The target is an IstB-like ATP-binding domain-containing protein from bacteria. The site is mostly helical, with many charged side chains and a tryptophan on an adjoining loop.

Target sequence: MSDTAQAAVIQEHCKELKLAAVVRDYPALCRQARDGGWAYEDLLRELLEAEVTNRRQSTARRLLREAHFPDVKTLEQIDWPALKGVSRPKILEL

Starting nanobody: QVQLQESGGGLVQPGGSLRLSCAASGTPVSSSYMGWYRQAPGKERELVASISRNGYTRYAESVEGRFTISRDNVKNTLYLQMNSLKPEDTAMYYCRDDYSASWGQGTQVTVSS

The two are predicted to dock like this:
Amino acid sequence: MSDTAQAAVIQEHCKELKLAAVVRDYPALCRQARDGGWAYEDLLRELLEAEVTNRRQSTARRLLREAHFPDVKTLEQIDWPALKGVSRPKILEL
Amino acid sequence: QVQLQESGGGLVQPGGSLRLSCAASGTPVSSSYMGWYRQAPGKERELVASISRNGYTRYAESVEGRFTISRDNVKNTLYLQMNSLKPEDTAMYYCRDDYSASWGQGTQVTVSS
């Protein structure tokens, strides 16, 4: 498989799996791994850590935004006893 | 466009120390994968030290314990602190940004009596 074809497959898989940091960083990490003589597991760990770090940063940014603009009226309007009696709609099963 | 400019090389006696600097523009060093390479006469260019986006560092076995890679976000600069220098460390030293695959022009380090 050519380098261009392999890159296209990697990019498509990362898109489907929502691995934004892996697709961003894998060319640079692969260069460091080749030049540094890394074990394959080291490269895998670094790619996974890039994704984990990216998701933690994205989650922190989202929670900060939500904490700034909470919708208290929406929460107070929820009928909690009725929600406990509601299962997922069986319509999706039909 | 990424530009990298190394400095801090020179002539030093065995056992001495030098700090190399790599001033970067067009890429933030704090969010890139970067490294220091060296090339001695008649030899292939080899990786000496690398730093990942998250700050993890790795070193060639020949320099581990003697060299330290670091970066400064304010100055947008990558460093290589070289201690306990040996004649075998004599080489042209290059900074690289692995995101752009860009190289600096190099700075010469010569370790001699």

Residues are numbered sequentially along each chain, not by an antibody scheme. Every mutation is in the nanobody, and each design is compared with the template, the best design so far. All structures and binding changes here are computed by a model, and none is measured.

## Positions 33 and 54

What do Y33G and N54A do together? Predicted binding is greatly reduced, and the model finds no convincing pose. In the template, Y33 in CDR1 lies against target D25, A28, L29 and Q32 and hydrogen bonds to D25, while N54 in CDR2 hydrogen bonds to target T53. Glycine and alanine probably leave too little to hold these surfaces, though either could be responsible.

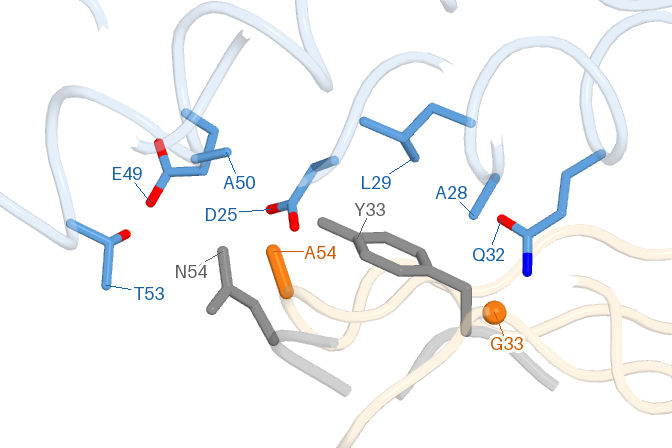
Y33G and N54A near target D25, L29, Q32 and T53, with old side chains gray, new ones orange and target residues blue. Dashes in these pictures mark polar contacts in a single prediction; a bond that most other predictions lack is treated as absent in the text.

## Positions 33 and 56

How does Y33F fare with Y56R? Predicted binding is essentially unchanged, so the template stays. F33 keeps the ring's packing but loses the hydrogen bond to target D25. In CDR2, R56 replaces a hydrogen bond to target E49 with salt bridges to E46 and E49. Binder R53 gains a salt bridge to D25, while N54 lets go of target T53, so gains and losses may cancel.

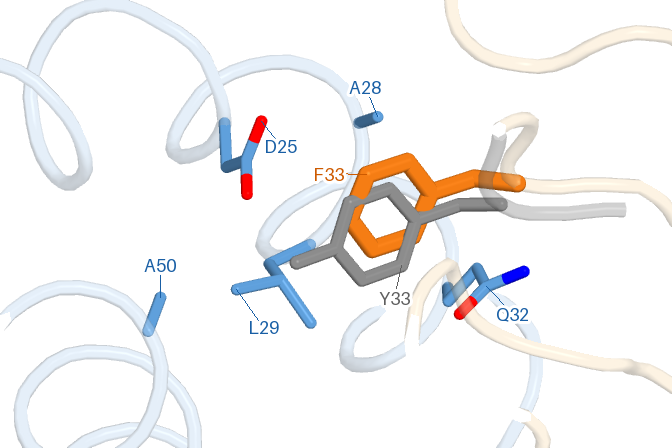
Y33F beside target D25, A28, L29 and Q32.

## Positions 33 and 98

What if Y33F is paired with D98F? The design is predicted to bind far more weakly and has no reliable pose. The original D98, in CDR3, touches target A28 and hydrogen bonds to Q32 and, through a backbone contact, R31. The pair removes polar groups at two positions, but the contacts don't reveal why it fares so poorly.

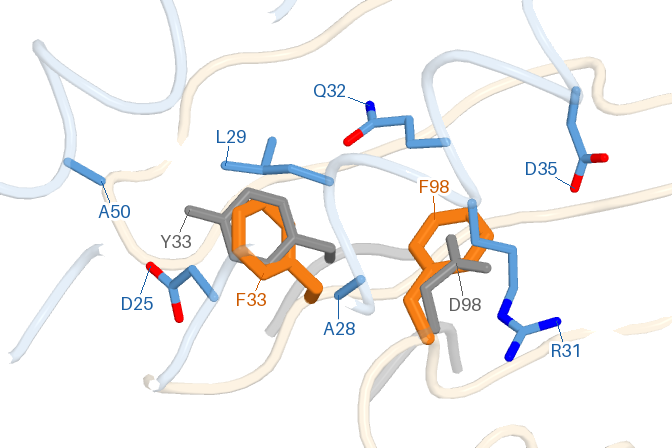
Y33F and D98F near target D25, A28, R31 and Q32.

## Positions 56 and 99

What about Y56R with Y99T? Predicted affinity is higher, and this becomes the template. R56 again pairs with target E46 and E49, an acidic patch that plausibly suits arginine despite the target's nearby R45. In CDR3, Y99 gives up its contacts with target D25 and A28 for a threonine that only grazes A28 and R31, and binder R53 forms a salt bridge to D25. Neither mutation can take sole credit.

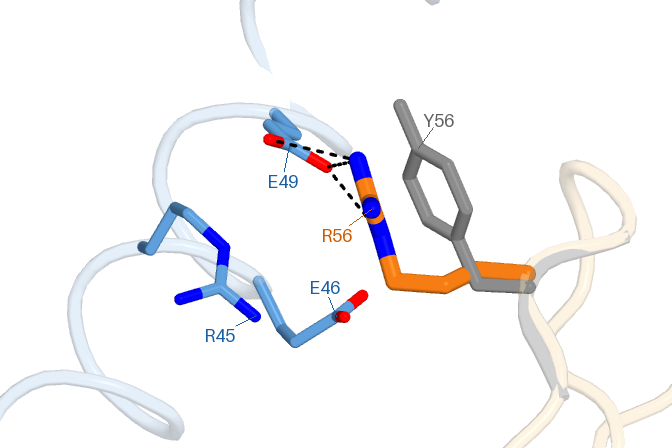
Y56R beside target R45, E46 and E49.

## Position 33

Does Y33F matter on its own? Predicted binding is about the same, and the template keeps tyrosine. Phenylalanine still covers target D25, A28, L29 and Q32, which suggests that the hydroxyl's hydrogen bond to D25 adds little.

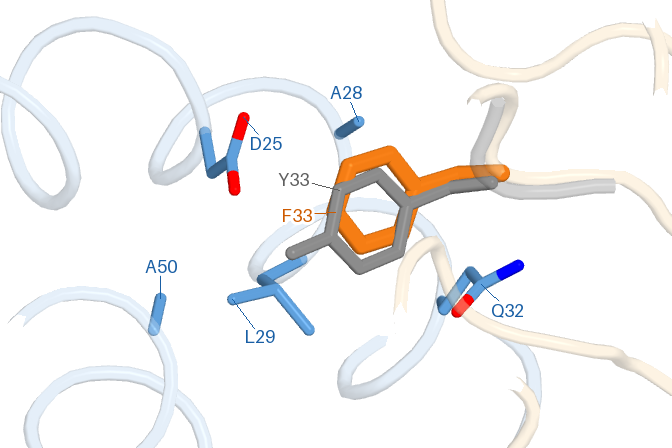
Y33F against target D25, A28, L29 and Q32.

## Positions 33 and 50

What happens with Y33R and S50K? The pair is predicted to impair binding severely, leaving no trustworthy pose. Y33 normally packs against the target helix, and S50 in CDR2 just brushes target Q32. Two long, positive side chains may be hard to fit here, although their effects can't be separated.

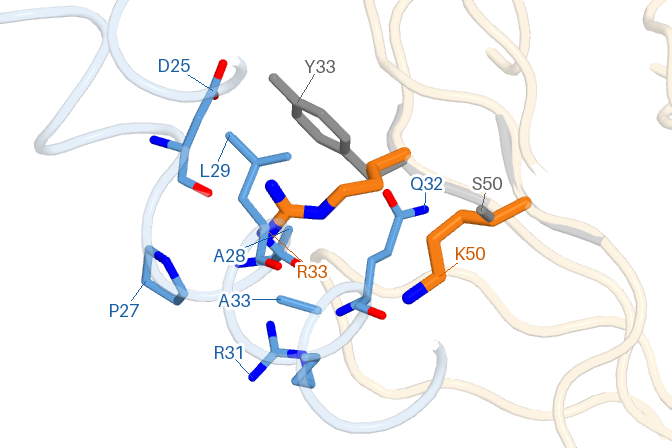
Y33R and S50K laid onto the earlier design's pose, near target D25, A28, L29 and Q32.

## Position 52

What does S52T do in CDR2? The design is predicted to bind more tightly and becomes the template. Serine lightly touches target Q32 and E46, and threonine extends that light contact to L29. Its extra methyl group may fill a small gap or steady the loop, but the contacts change too little to say.

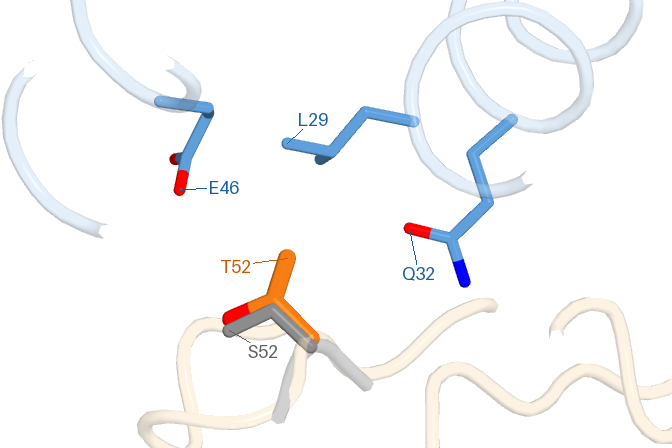
S52T among target L29, Q32 and E46.

## Positions 52 and 58

How do T52H and R58F compare? Predicted affinity is much lower. H52 gains a hydrogen bond to target E46. Further along CDR2, F58 keeps the arginine's packing against target W38 and reaches G36, but loses the salt bridge to E46. Losing that charge pair, or crowding position 52, could outweigh the new contacts.

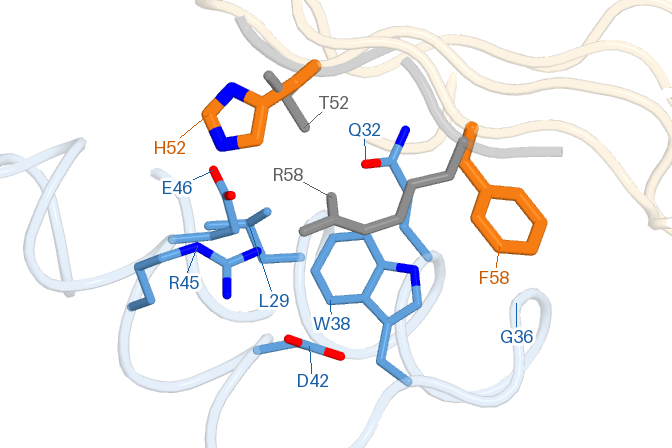
T52H and R58F near target G36, W38 and E46.

## Positions 98 and 101

What comes of combining D98F and A101E? Predicted binding is improved, and both mutations enter the template. F98 loses the aspartate's hydrogen bond to target Q32 but packs against A28, R31 and Q32, keeping the backbone bond to R31. Where A101 in CDR3 hardly reached target R31, E101 forms a salt bridge, and binder T99 adds a backbone hydrogen bond to the same arginine.

Arginine offers both a greasy stem and a charged tip, so a ring and an acid make plausible partners. D98F fared badly alongside Y33F on the starting design, so its effect may depend on its neighbors.

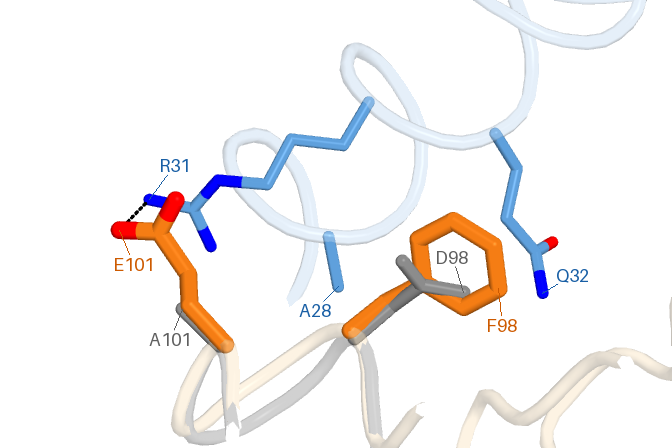
D98F and A101E beside target A28, R31 and Q32.

## Position 98

What is the effect of F98K? By the model, the design is far less likely to bind, and no dependable pose emerges. Lysine removes the ring lying against target A28, R31 and Q32 and probably brings a repelling charge close to R31.

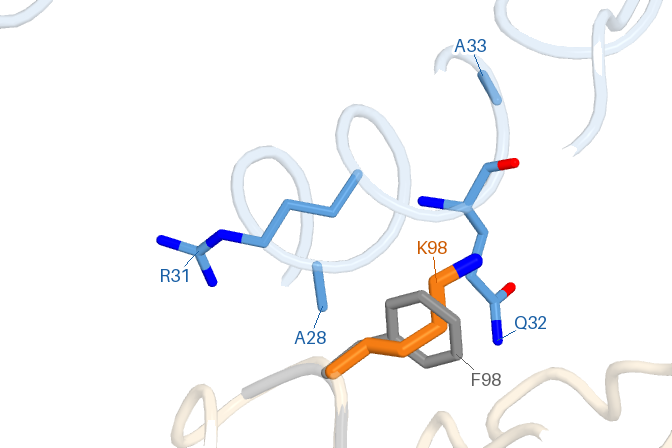
F98K laid onto the earlier design's pose, near target A28, R31 and Q32.

## Positions 58 and 98

How about R58K with F98Q? The design is predicted to bind more weakly. K58 stays against target W38, but its salt bridge goes to D42 instead of E46. Q98 keeps the backbone bond to target R31 without packing against it, and binder T99 loses its own bond to R31. Either change could contribute.

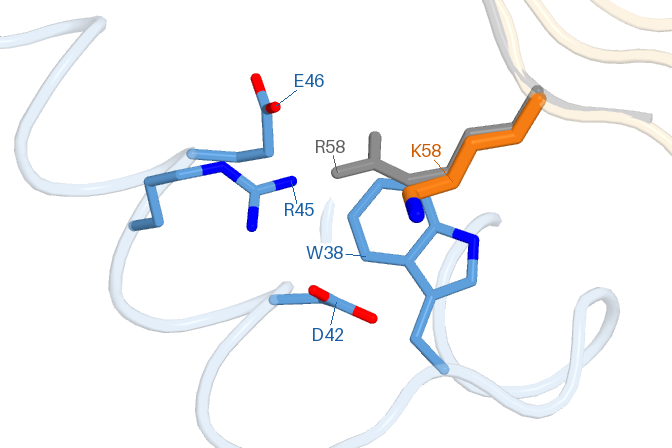
R58K among target W38, D42, R45 and E46.

## Position 33 on the current template

What does Y33F do in this setting? Predicted affinity hardly moves, and tyrosine stays. The ring's packing survives, while hydrogen bonds from position 33 to target D25 and from binder N54 to target T53 disappear. Again, the ring seems to matter more than its hydroxyl.

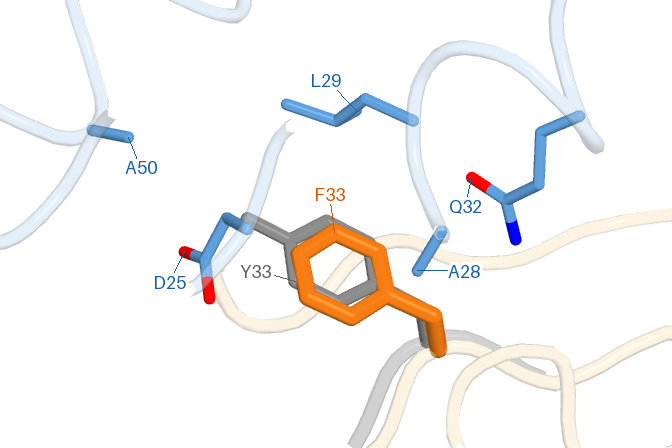
Y33F next to target D25, A28, L29 and Q32.

## Positions 54 and 98

Where do N54G and F98W lead? Predicted binding is reduced. G54 loses the asparagine's hold on target T53. W98 keeps the phenylalanine's contacts and adds a hydrogen bond to target D35, but binder M34 and I51 lose their backbone bonds to target Q32, even as S50 gains a bond there. The larger ring may shift how the nanobody sits, though the glycine could also play a part.

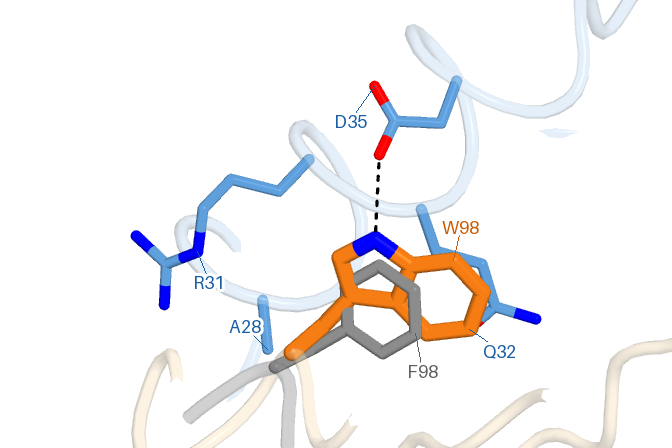
F98W beside target A28, R31, Q32 and D35.

## Position 53

What does R53Y change in CDR2? It is predicted to impair binding. R53 packs against target R24 and forms a salt bridge with D25, whereas tyrosine hydrogen bonds to target Q57 instead. Binder T99 also loses its bond to target R31. The arginine's contacts appear to be worth the like charge of R24 nearby.

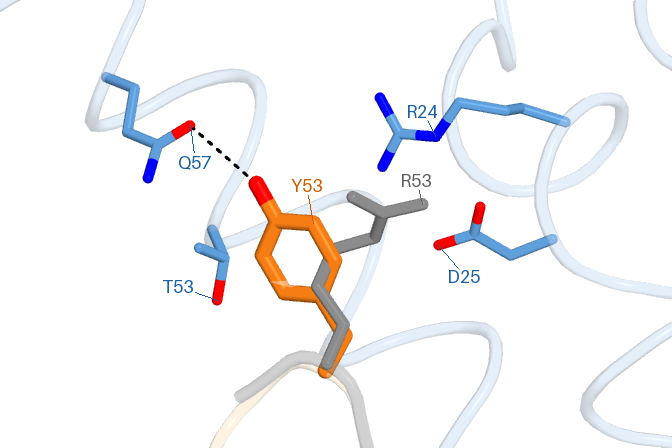
R53Y near target R24, D25, T53 and Q57.

## Another residue at 33

How does Y33R behave alone? Predicted affinity is far lower. R33 makes a salt bridge with target D25 but no longer packs against Q32. Binder M34 loses its backbone bond to Q32, and N54 its hydrogen bond to target T53. A flexible, charged chain seems a poor substitute for a flat ring across this partly nonpolar patch.

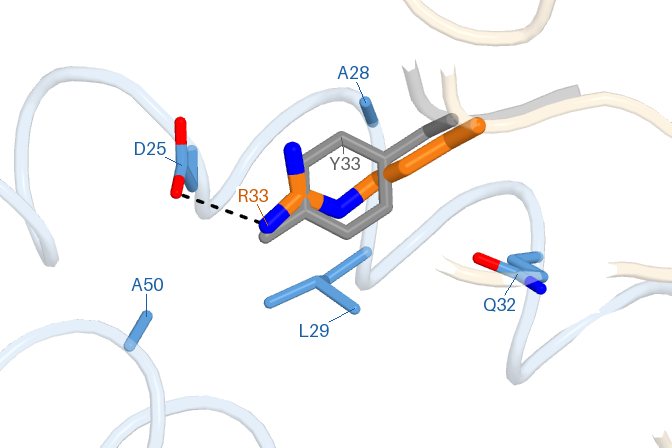
Y33R against target D25, A28, L29 and Q32.

## Position 58

What does R58K do by itself? The design is predicted to bind more weakly. Lysine again trades target E46 for D42, and binder Y33, M34 and I51 lose contacts with target Q32, although S50 gains some. Charge alone appears insufficient: arginine's longer reach and flat tip may be what lets it span W38 and E46.

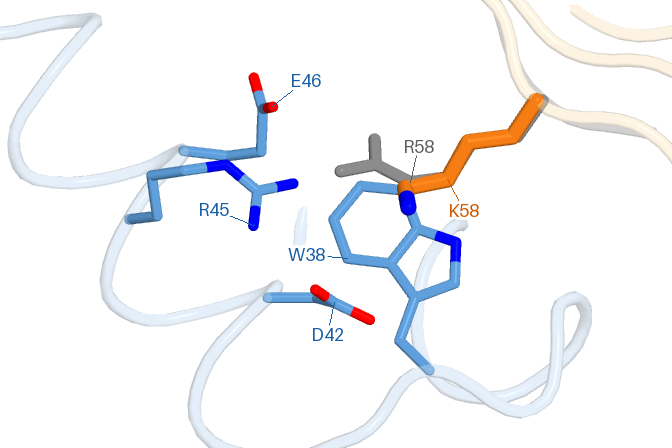
R58K beside target W38, D42, R45 and E46.

## Positions 50 and 51

What follows from S50R and I51G? Predicted binding is sharply reduced, and the model cannot place the nanobody with confidence. In the template, S50 skims target Q32 and the I51 backbone hydrogen bonds to it. Arginine may crowd that spot, and glycine may loosen the start of CDR2.

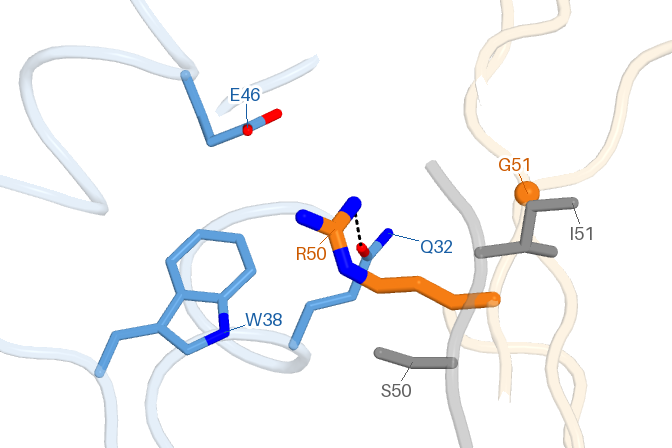
S50R and I51G near target Q32, W38 and E46.

## Another residue at 98

What about F98W alone? Predicted affinity is lower. Tryptophan again gains the hydrogen bond to target D35, while binder M34 and I51 lose their backbone bonds to target Q32 and R58 stops packing against target E46. These losses now occur without N54G, suggesting that the larger ring disturbs the fit.

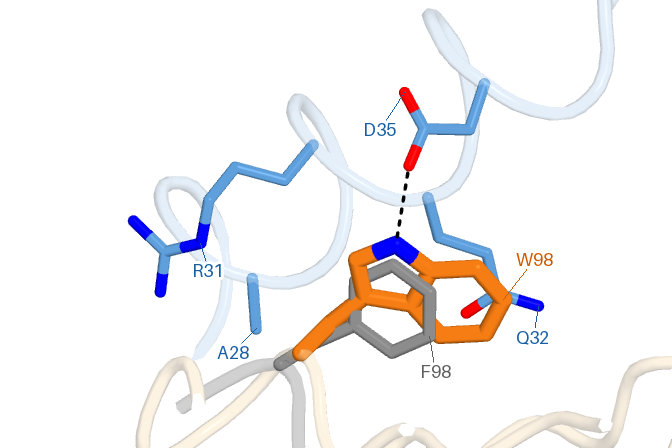
F98W among target A28, R31, Q32 and D35.

## A different pair at 54 and 98

How do N54S and F98L fare? The design is less likely to bind, by the model. S54 loses target T53 and only brushes E49. L98 keeps target R31 and Q32 but loses A28, and binder T99's bond to R31 goes too. Both smaller side chains seem to fall short, though their costs can't be separated.

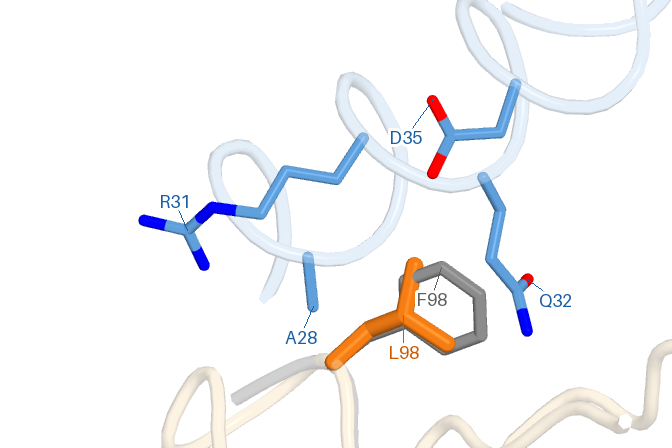
F98L beside target A28, R31, Q32 and D35.

## What the predictions favor

The best design carries S52T, Y56R, D98F, Y99T and A101E. It is predicted to bind far more tightly than the starting nanobody, with a confidently modelled interface.

Final sequence: QVQLQESGGGLVQPGGSLRLSCAASGTPVSSSYMGWYRQAPGKERELVASITRNGRTRYAESVEGRFTISRDNVKNTLYLQMNSLKPEDTAMYYCRDFTSESWGQGTQVTVSS

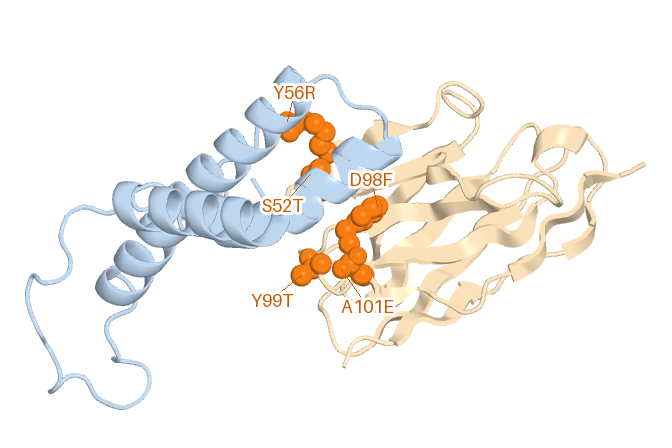
The final complex, with the target pale blue, the binder pale orange and side chains that differ from the start as orange spheres.

The predictions favor aromatic rings against the target helix running from D25 to Q32: tyrosine or phenylalanine at binder position 33, and phenylalanine at 98, accompanied by E101 to pair with target R31. Around them, binder arginines meet target acids, with R53 at D25, R56 at E46 and E49, and R58 at E46 and against W38. Threonine is favored over serine at 52, and the best design keeps N54 against target T53. Binder Y37, L47 and R96 contact target D35, but their importance is untested.

The predictions argue against arginine at 33, lysine or tryptophan at 98, tyrosine at 53 and lysine at 58. Long, positive residues at 50 and smaller ones at 54 are also suspect, though they appear only in pairs of mutations. Finally, the model appears to favor preserving the backbone hydrogen bonds from binder M34 and I51 to target Q32, since designs that gain a salt bridge or hydrogen bond while losing one of them are predicted to bind more weakly.